Interviewer: How does a nanobody grip a surface of helices and a loop where aromatic, aliphatic and charged side chains lie side by side? The target is a putative nucleotidyltransferase substrate binding domain-containing protein from Vibrio parahaemolyticus.

Target sequence: MLENNGHNEKSLNIKKSAIGLLVDIARIYALHKGGGMLSTEERFDFAYDRGLINSTSHQDLIGTYRYVTQLRYSHQLQCLQGGKPVTNAIFPEHFGSFERQHLKDAFRIIRGYQDTLKMKFGS

Starting nanobody: QVQLAESGGGLVQPGGSLRLSCSASGGTDMLNSMGWYRQAPGKQRELVASINLYISNRTNYADSVKGRFTISRDNVEKRVYLEMNNLKPEDTAVYYCNARSLAGEYWGQGTQVTVSS

Here is the predicted structure of the unmutated complex.
């Protein structure tokens, strides 16, 4: 989900490409089981409590949500502190190689649950 | 500003074990990952192990240490550990704690590990 920013640097919209997808995953789990007025973490808790996901899946989803939310928050604080427009565009090329791997792991987790939900519920 | 303090280095025989510790203090809320790098004389600093501070059990290791080294963290005290087992002379290096945020990297002062007969 990388985008070119016009300076030959590829950027990633952390809200669109990660956070929004996790919110959608959580809503699908919660809406099918009646958890309508819950936050994203509460929706994952609800899914776990109702047996829709196991303990490992719950830990992965909660941890991944917190990780990508922290990346967004950190990025936006840097924008404010630097006097720049607040965006959701982070630049994985600026990360060290193991930090890029942590981000890739997060996306692998997200894609895996999208695929699971597509097979279970959908078209 | 984040400050990192390493401990646990020393001299050990081949096949031996050491446990390194790194504590982080200061503005640690913004950290995303912590890890260990090492640098042997005349070589470039290399990544040894890294752990994600949010996603449970997401760790990465250099190929040369897989199966011998384990990185872990203490969720309560903002501390990471490197358990080093079956140490070899080629593991001899200064080991540096590293922490990362989007704002930058932070480094400890290093602790010497020497594996020699």
């Amino acid at each position: 989900m990388l985008e070119n920013n016009g300076h030959n640097e590829k950027s990633l919209n952390i809200k669109k490409s990660a956070i929004g997808l996790l919110v959608d995953i959580a809503r699908i789990y919660a809406l099918h089981k009646g958890g309508g007025m819950l936050s994203t973490e509460e929706r994952f808790d609800f899914a776990y409590d109702r047996g829709l996901i196991n303990s490992t899946s719950h830990q992965d989803l909660i941890g991944t949500y917190r990780y990508v939310t922290q990346l967004r928050y950190s990025h936006q604080l840097q924008c404010l502190q630097g006097g720049k427009p607040v965006t959701n565009a982070i630049f994985p090329e600026h990360f060290g190689s193991f930090e890029r791997q942590h981000l890739k792991d997060a996306f692998r987790i997200i894609r895996g649950y999208q695929d699971t939900l597509k097979m279970k519920f959908g078209s | 500003q984040v400050q990192l303090a390493e401990s646990g280095g020393g001299l050990v025989q081949p096949g031996g074990s050491l446990r390194l510790s790194c504590s982080a203090s200061g503005g640690t809320d913004m950290l995303n990952s912590m890890g260990w790098y090492r640098q042997a004389p005349g070589k470039q600093r290399e990544l040894v192990a890294s752990i994600n501070l949010y996603i449970s059990n997401r760790t990465n290791y250099a190929d040369s240490v897989k199966g011998r080294f384990t990185i872990s963290r203490d969720n309560v005290e903002k501390r990471v550990y490197l358990e080093m087992n079956n140490l070899k002379p080629e593991d001899t290096a200064v080991y540096y704690c590293n922490a990362r945020s989007l704002a930058g990297e932070y480094w400890g002062q290093g602790t010497q590990v020497t594996v020699s007969s």

Designer: Every structure and binding effect here is computed, not measured. Numbering runs sequentially along each chain, following no antibody scheme.

Interviewer: The first trial is p.Tyr54Gln/p.Leu102Ser. Binder Tyr54, in CDR2, lies against target Arg66, Tyr67 and Gln70. Leu102, in CDR3, meets target Leu71, Ser74, His75 and Phe95, its backbone hydrogen-bonding to Gln78. Good or bad for binding?

Designer: Very bad, by prediction. No reliable pose emerges. Losing two large packing groups is a plausible cause, but their effects aren't separated.

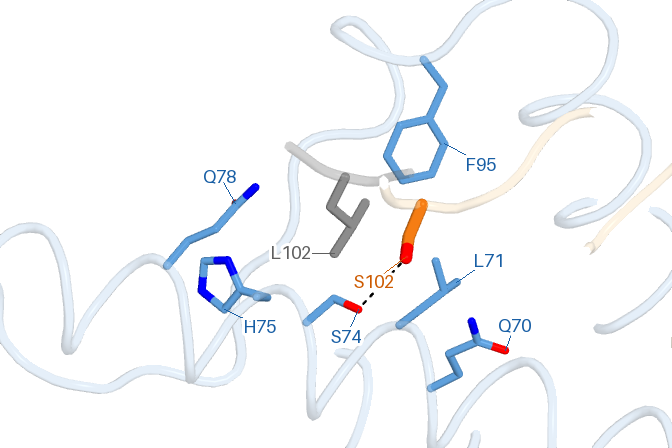
Binder p.Leu102Ser near target Leu71, His75 and Phe95, with the old side chain gray, the new orange and target residues blue. Dashes in these pictures mark polar contacts in a single prediction; the text follows the consensus of the predictions, so the two can differ.

Interviewer: In CDR2, Ser56 has no steady partner, while Arg58 salt-bridges target Asp60 and touches Ile109. Does p.Ser56Pro/p.Arg58Ile improve binding?

Designer: Yes, a predicted improvement, and it becomes the incumbent, the design to build on. Pro56 grazes target Gln59, while Ile58 nestles among target His102, Asp105, Ala106 and Ile109. That packing may outweigh the salt bridge, or proline may stiffen the loop.

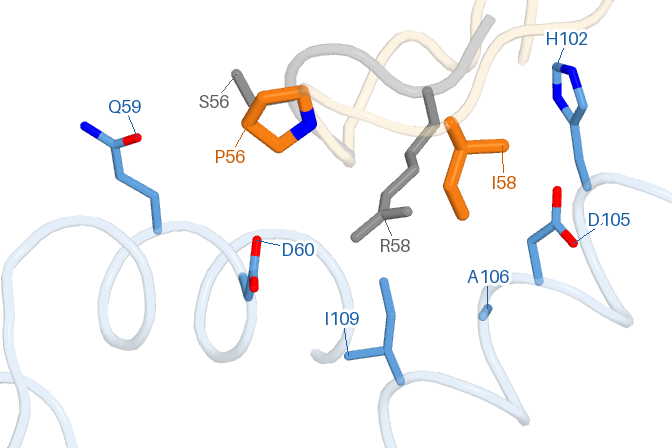
Binder p.Ser56Pro/p.Arg58Ile near target Asp60, His102 and Ile109.

Interviewer: Ala103, in CDR3, only brushes target Gln78. Could p.Ala103Tyr cost some grip?

Designer: No, the modelled grip tightens, and the substitution stays. Tyr103 lies against target His75 and Gln78 and hydrogen-bonds to His75, apparently more than repaying the loss of binder Leu102's backbone bond to target Gln78.

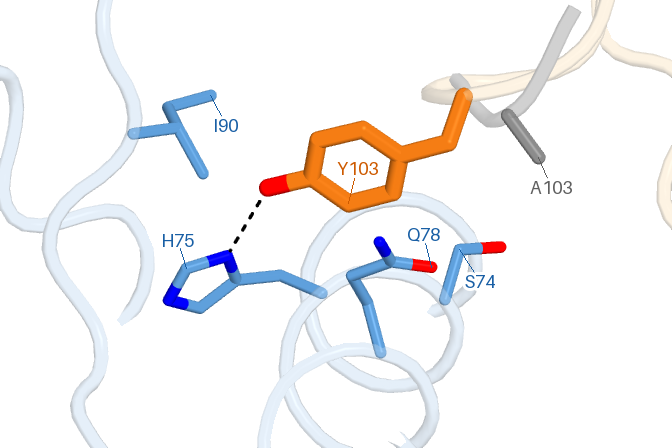
Binder p.Ala103Tyr near target His75 and Gln78.

Interviewer: Its neighbour Gly104 makes no lasting contact. Is p.Gly104Asn good or bad?

Designer: Neither, as computed, so glycine remains. Asparagine finds no partner either.

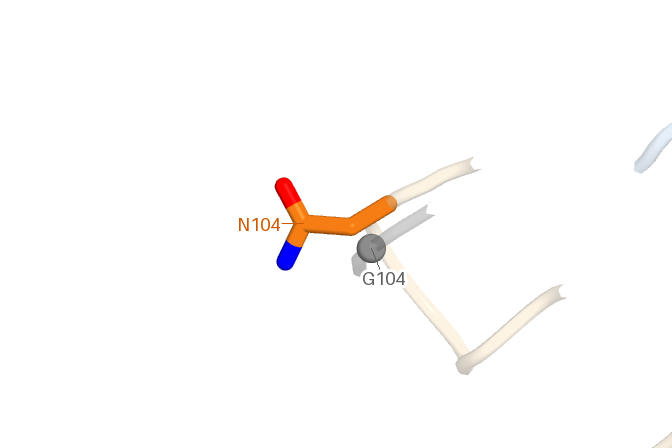
Binder p.Gly104Asn, with no target residue close enough to draw.

Interviewer: The incumbent's Tyr54 covers target Gly63, Arg66, Tyr67 and Gln70. Is p.Tyr54Arg an improvement?

Designer: No, a predicted regression. Arginine keeps those partners except Gly63, and binder Tyr37 leaves target Phe98. A flexible cation beside target Arg66 probably replaces a ring poorly.

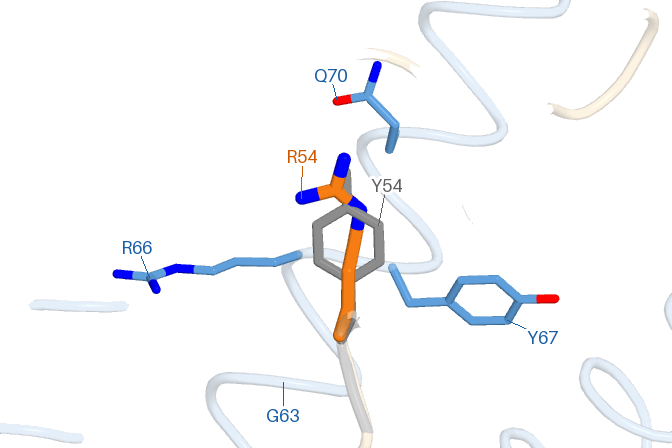
Binder p.Tyr54Arg near target Arg66, Tyr67 and Gln70.

Interviewer: Could p.Tyr54Ser/p.Asn57Asp loosen the grip? It replaces that same ring and CDR2's Asn57, which skims target Asp60.

Designer: Yes, the predicted grip loosens greatly, leaving no trustworthy pose. Serine presumably sacrifices the ring's packing, and aspartate might repel target Asp60.

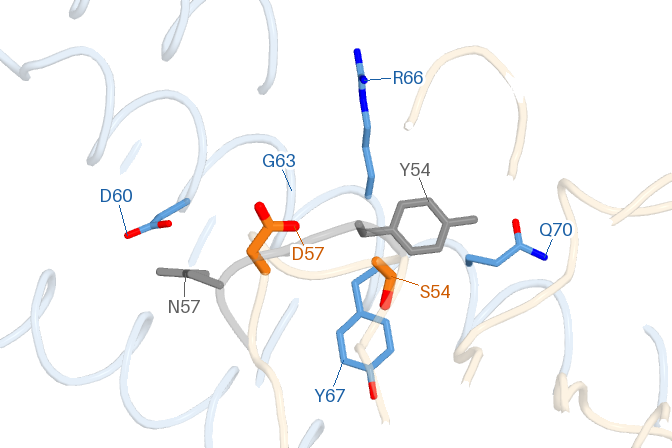
Binder p.Tyr54Ser/p.Asn57Asp, laid onto the earlier design's pose, near target Asp60, Arg66 and Tyr67.

Interviewer: Take p.Tyr54Val/p.Thr59Lys, changing the ring and CDR2's Thr59, which just reaches target Asp105. Good or bad?

Designer: Very bad, in the model. Val54 keeps only target Arg66 and Tyr67, and Lys59 has no steady partner. Binder Leu31's backbone and Asn60 gain hydrogen bonds to target Gln70 and His102, respectively. Valine may be too short, though lysine could share the blame.

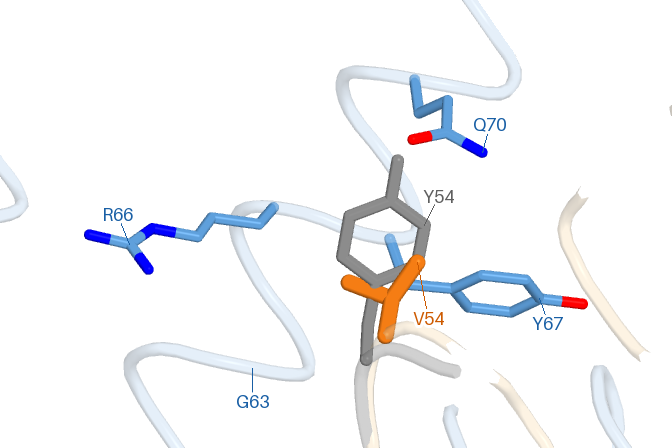
Binder p.Tyr54Val near target Arg66, Tyr67 and Gln70.

Interviewer: Asn52, in CDR2, sits against target Tyr67 and His102. Does p.Asn52Ala improve things?

Designer: No, a large computed regression, with no dependable pose. Alanine probably cannot span those two rings, and it lacks the amide's polar groups.

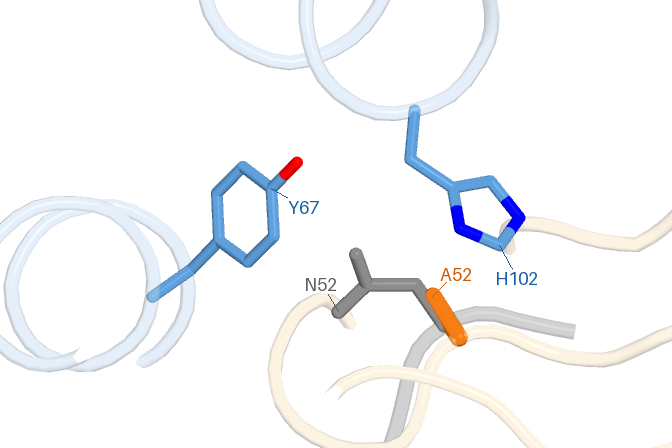
Binder p.Asn52Ala near target Tyr67 and His102.

Interviewer: Binder Leu102 still meets target Leu71, Ser74, His75 and Phe95. Could p.Leu102Ser alone cost grip?

Designer: Yes, the expected grip loosens. Ser102 hydrogen-bonds to target Ser74 and, through its backbone, Gln78, while binder Tyr103 leaves target His75 and meets Leu77. The new polar bonds seem insufficient to replace hydrophobic packing.

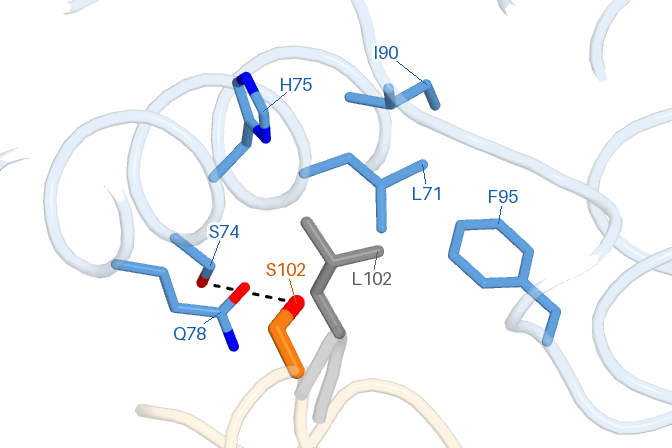
Binder p.Leu102Ser near target Leu71, Ser74 and Phe95.

Interviewer: Met30, in CDR1, now only grazes target Gln70. Good or bad: p.Met30Gln?

Designer: Neither, by prediction, so methionine stays. Glutamine brushes target Gln70, Ser74 and Leu77, probably too lightly to matter.

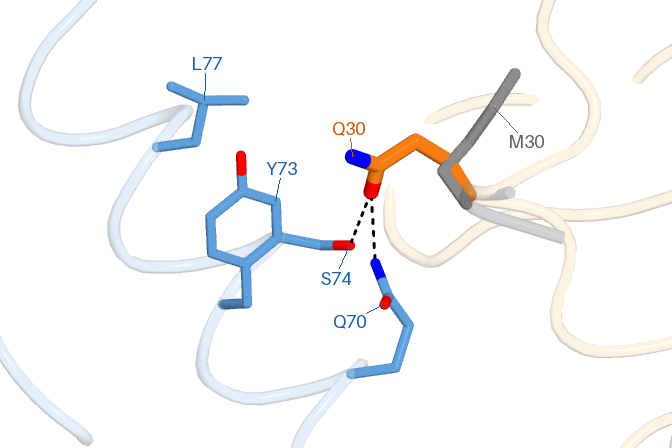
Binder p.Met30Gln near target Gln70, Ser74 and Leu77.

Interviewer: Binder Tyr54 rests on the target's Tyr67 patch, and Ile58 on target His102, Asp105, Ala106 and Ile109. Is p.Tyr54Phe/p.Ile58Arg an improvement?

Designer: No, a modelled regression. Phe54 loses target Gly63. Arg58 regains the salt bridge to target Asp60 but gives up His102 and Ala106. Binder Ile55 and Pro56 gain packing, while binder Tyr37 loses it. The missing hydroxyl, the returning arginine or both could be responsible.

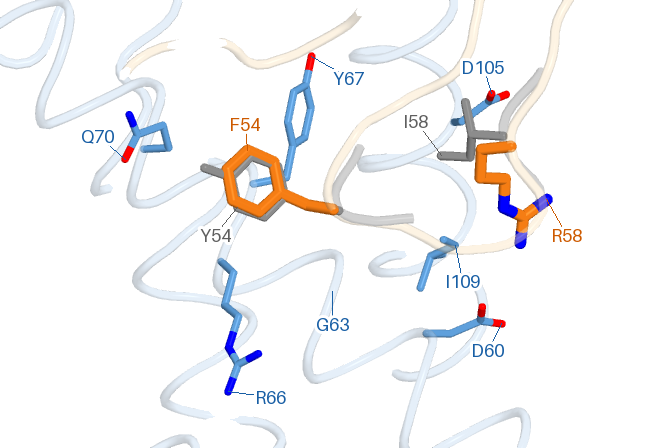
Binder p.Tyr54Phe/p.Ile58Arg near target Asp60, Tyr67 and Ile109.

Interviewer: Arg100, in CDR3, leans on target Phe98. Could p.Arg100Gly weaken the hold?

Designer: No, the predicted hold tightens, making this the incumbent. Gly100 merely skims target Ser97 and Glu99, but binder Asn32 now meets target Glu99, binder Ser33 meets target Phe98, and binder Asn52 hydrogen-bonds to target His102. Removing bulk may let these neighbours settle closer, although binder Tyr103 loses its packing against target His75.

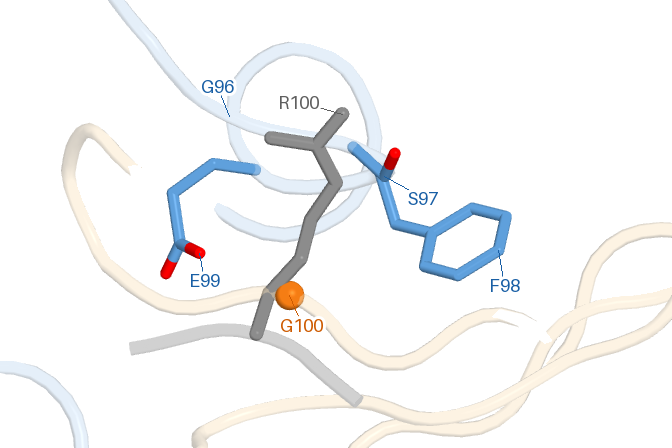
Binder p.Arg100Gly near target Ser97, Phe98 and Glu99.

Interviewer: Binder Pro56 now lacks a steady contact, and Ile58 retains target His102, Asp105, Ala106 and Ile109. Is p.Pro56His/p.Ile58Tyr good or bad?

Designer: Bad, as computed. His56 brushes target Gln59, and Tyr58 keeps only target Asp105 and Ile109. Target Ser97 swaps its hydrogen bond from binder Asn98 to Tyr37. Tyrosine may fit less snugly than isoleucine, but losing proline could also matter.

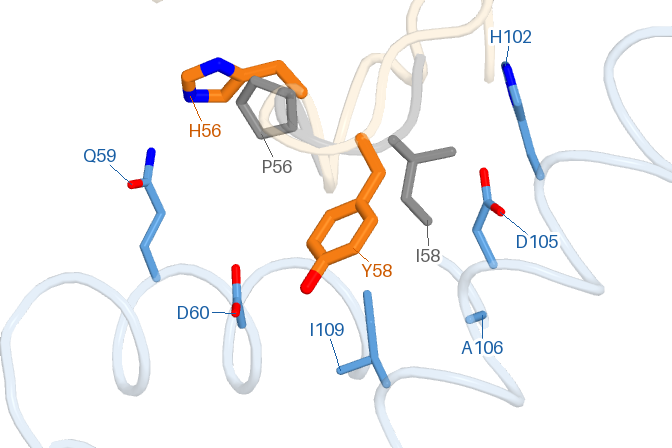
Binder p.Pro56His/p.Ile58Tyr near target Gln59, Asp105 and Ile109.

Interviewer: Met34, in CDR1, scarcely reaches target Phe98. Does p.Met34Leu improve binding?

Designer: No, predicted binding is neither better nor worse, and the incumbent stands. Leucine makes the same marginal contact.

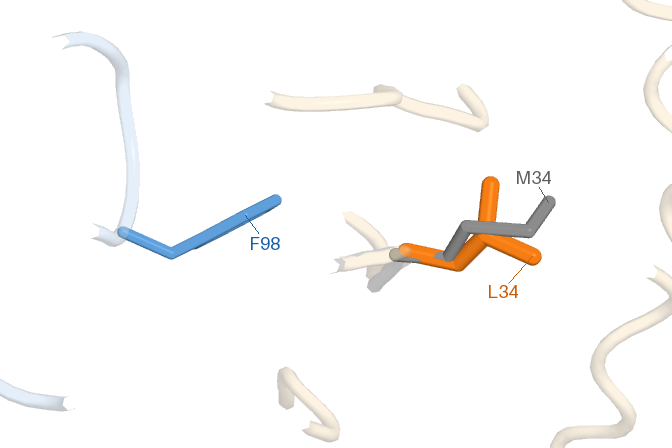
Binder p.Met34Leu near target Phe98.

Interviewer: Binder Asn52 touches target Tyr67 and hydrogen-bonds to His102. Binder Tyr103 now lies against target Gln78, His94 and Phe95, hydrogen-bonding to His75 and the Phe91 backbone. Could p.Asn52His/p.Tyr103Val cost grip?

Designer: Yes, the modelled grip loosens greatly. His52 keeps both neighbours without the hydrogen bond, and Val103 retains only target Gln78. Binder Ile58, Asn98 and Leu102 also lose contacts. Both substitutions remove polar bonds, so either could drive the loss.

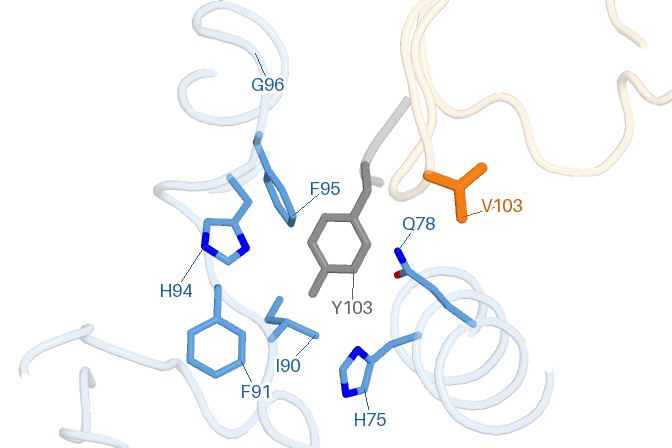
Binder p.Tyr103Val near target His75, Gln78 and Phe95.

Interviewer: Ser33, in CDR1, hydrogen-bonds to the target's Ser97 backbone and touches Phe98. Good or bad: p.Ser33Glu?

Designer: Very bad, the prediction says. Glu33 presses against target Phe98, Glu99 and His102. Serine's hydrogen bond goes, as do those from binder Asn32 and Asn52. Crowding and repulsion from target Glu99 are the likely reasons.

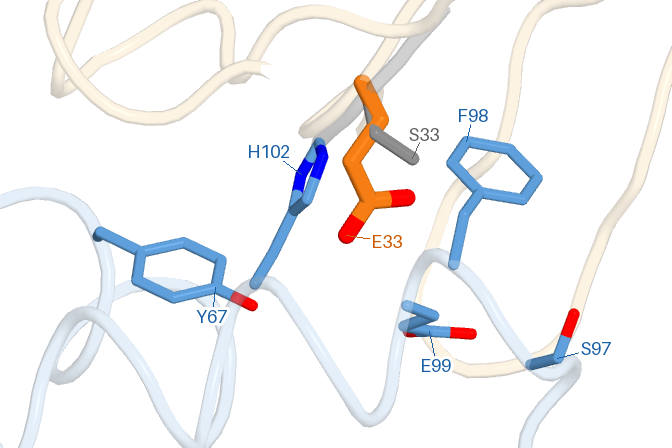
Binder p.Ser33Glu near target Ser97, Glu99 and His102.

Interviewer: Glu105, in CDR3, hydrogen-bonds to target Ser97. Is p.Glu105Gly an improvement?

Designer: No, computed binding is about the same, so glutamate stays. Glycine has no steady contact, but binder Tyr37 now touches target Ser97, perhaps compensating.

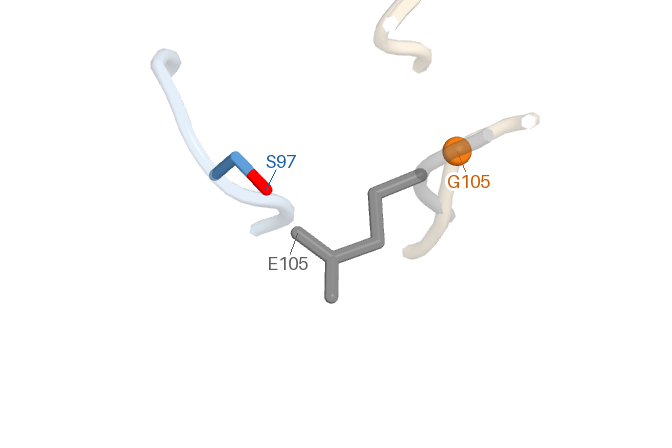
Binder p.Glu105Gly near target Ser97.

Interviewer: Which design comes out best overall?

Designer: The one carrying p.Ser56Pro/p.Arg58Ile/p.Arg100Gly/p.Ala103Tyr. It is predicted to bind far better than the start, with a confidently modelled interface.

Its sequence: QVQLAESGGGLVQPGGSLRLSCSASGGTDMLNSMGWYRQAPGKQRELVASINLYIPNITNYADSVKGRFTISRDNVEKRVYLEMNNLKPEDTAVYYCNAGSLYGEYWGQGTQVTVSS

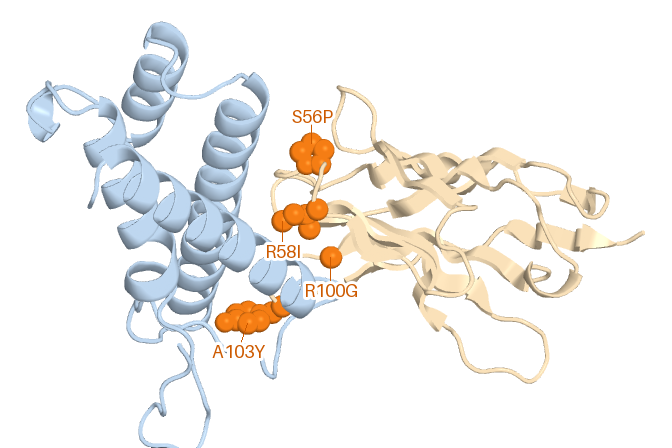
The whole final complex, target pale blue and binder pale orange, with side chains that differ from the start as orange spheres.

Interviewer: So what does this target want from a binder?

Designer: In CDR2, the predictions favor a small amide at 52, against target Tyr67 and His102, and tyrosine at 54, across target Arg66, Tyr67 and Gln70. They favor branched, hydrophobic isoleucine at 58 near target Ala106 and Ile109, together with proline at 56, though neither is tested alone.

In CDR3, they favor glycine over arginine at 100, leucine at 102 for target Leu71 and Phe95, and tyrosine at 103, which both packs and hydrogen-bonds. In CDR1, small, polar serine suits 33. Binder positions 30, 34, 104 and 105 tolerate the substitutions tried.

They argue against placing like charges beside target Glu99 or Arg66, and against shrinking the binder's side chains at 52, 54, 102 or 103.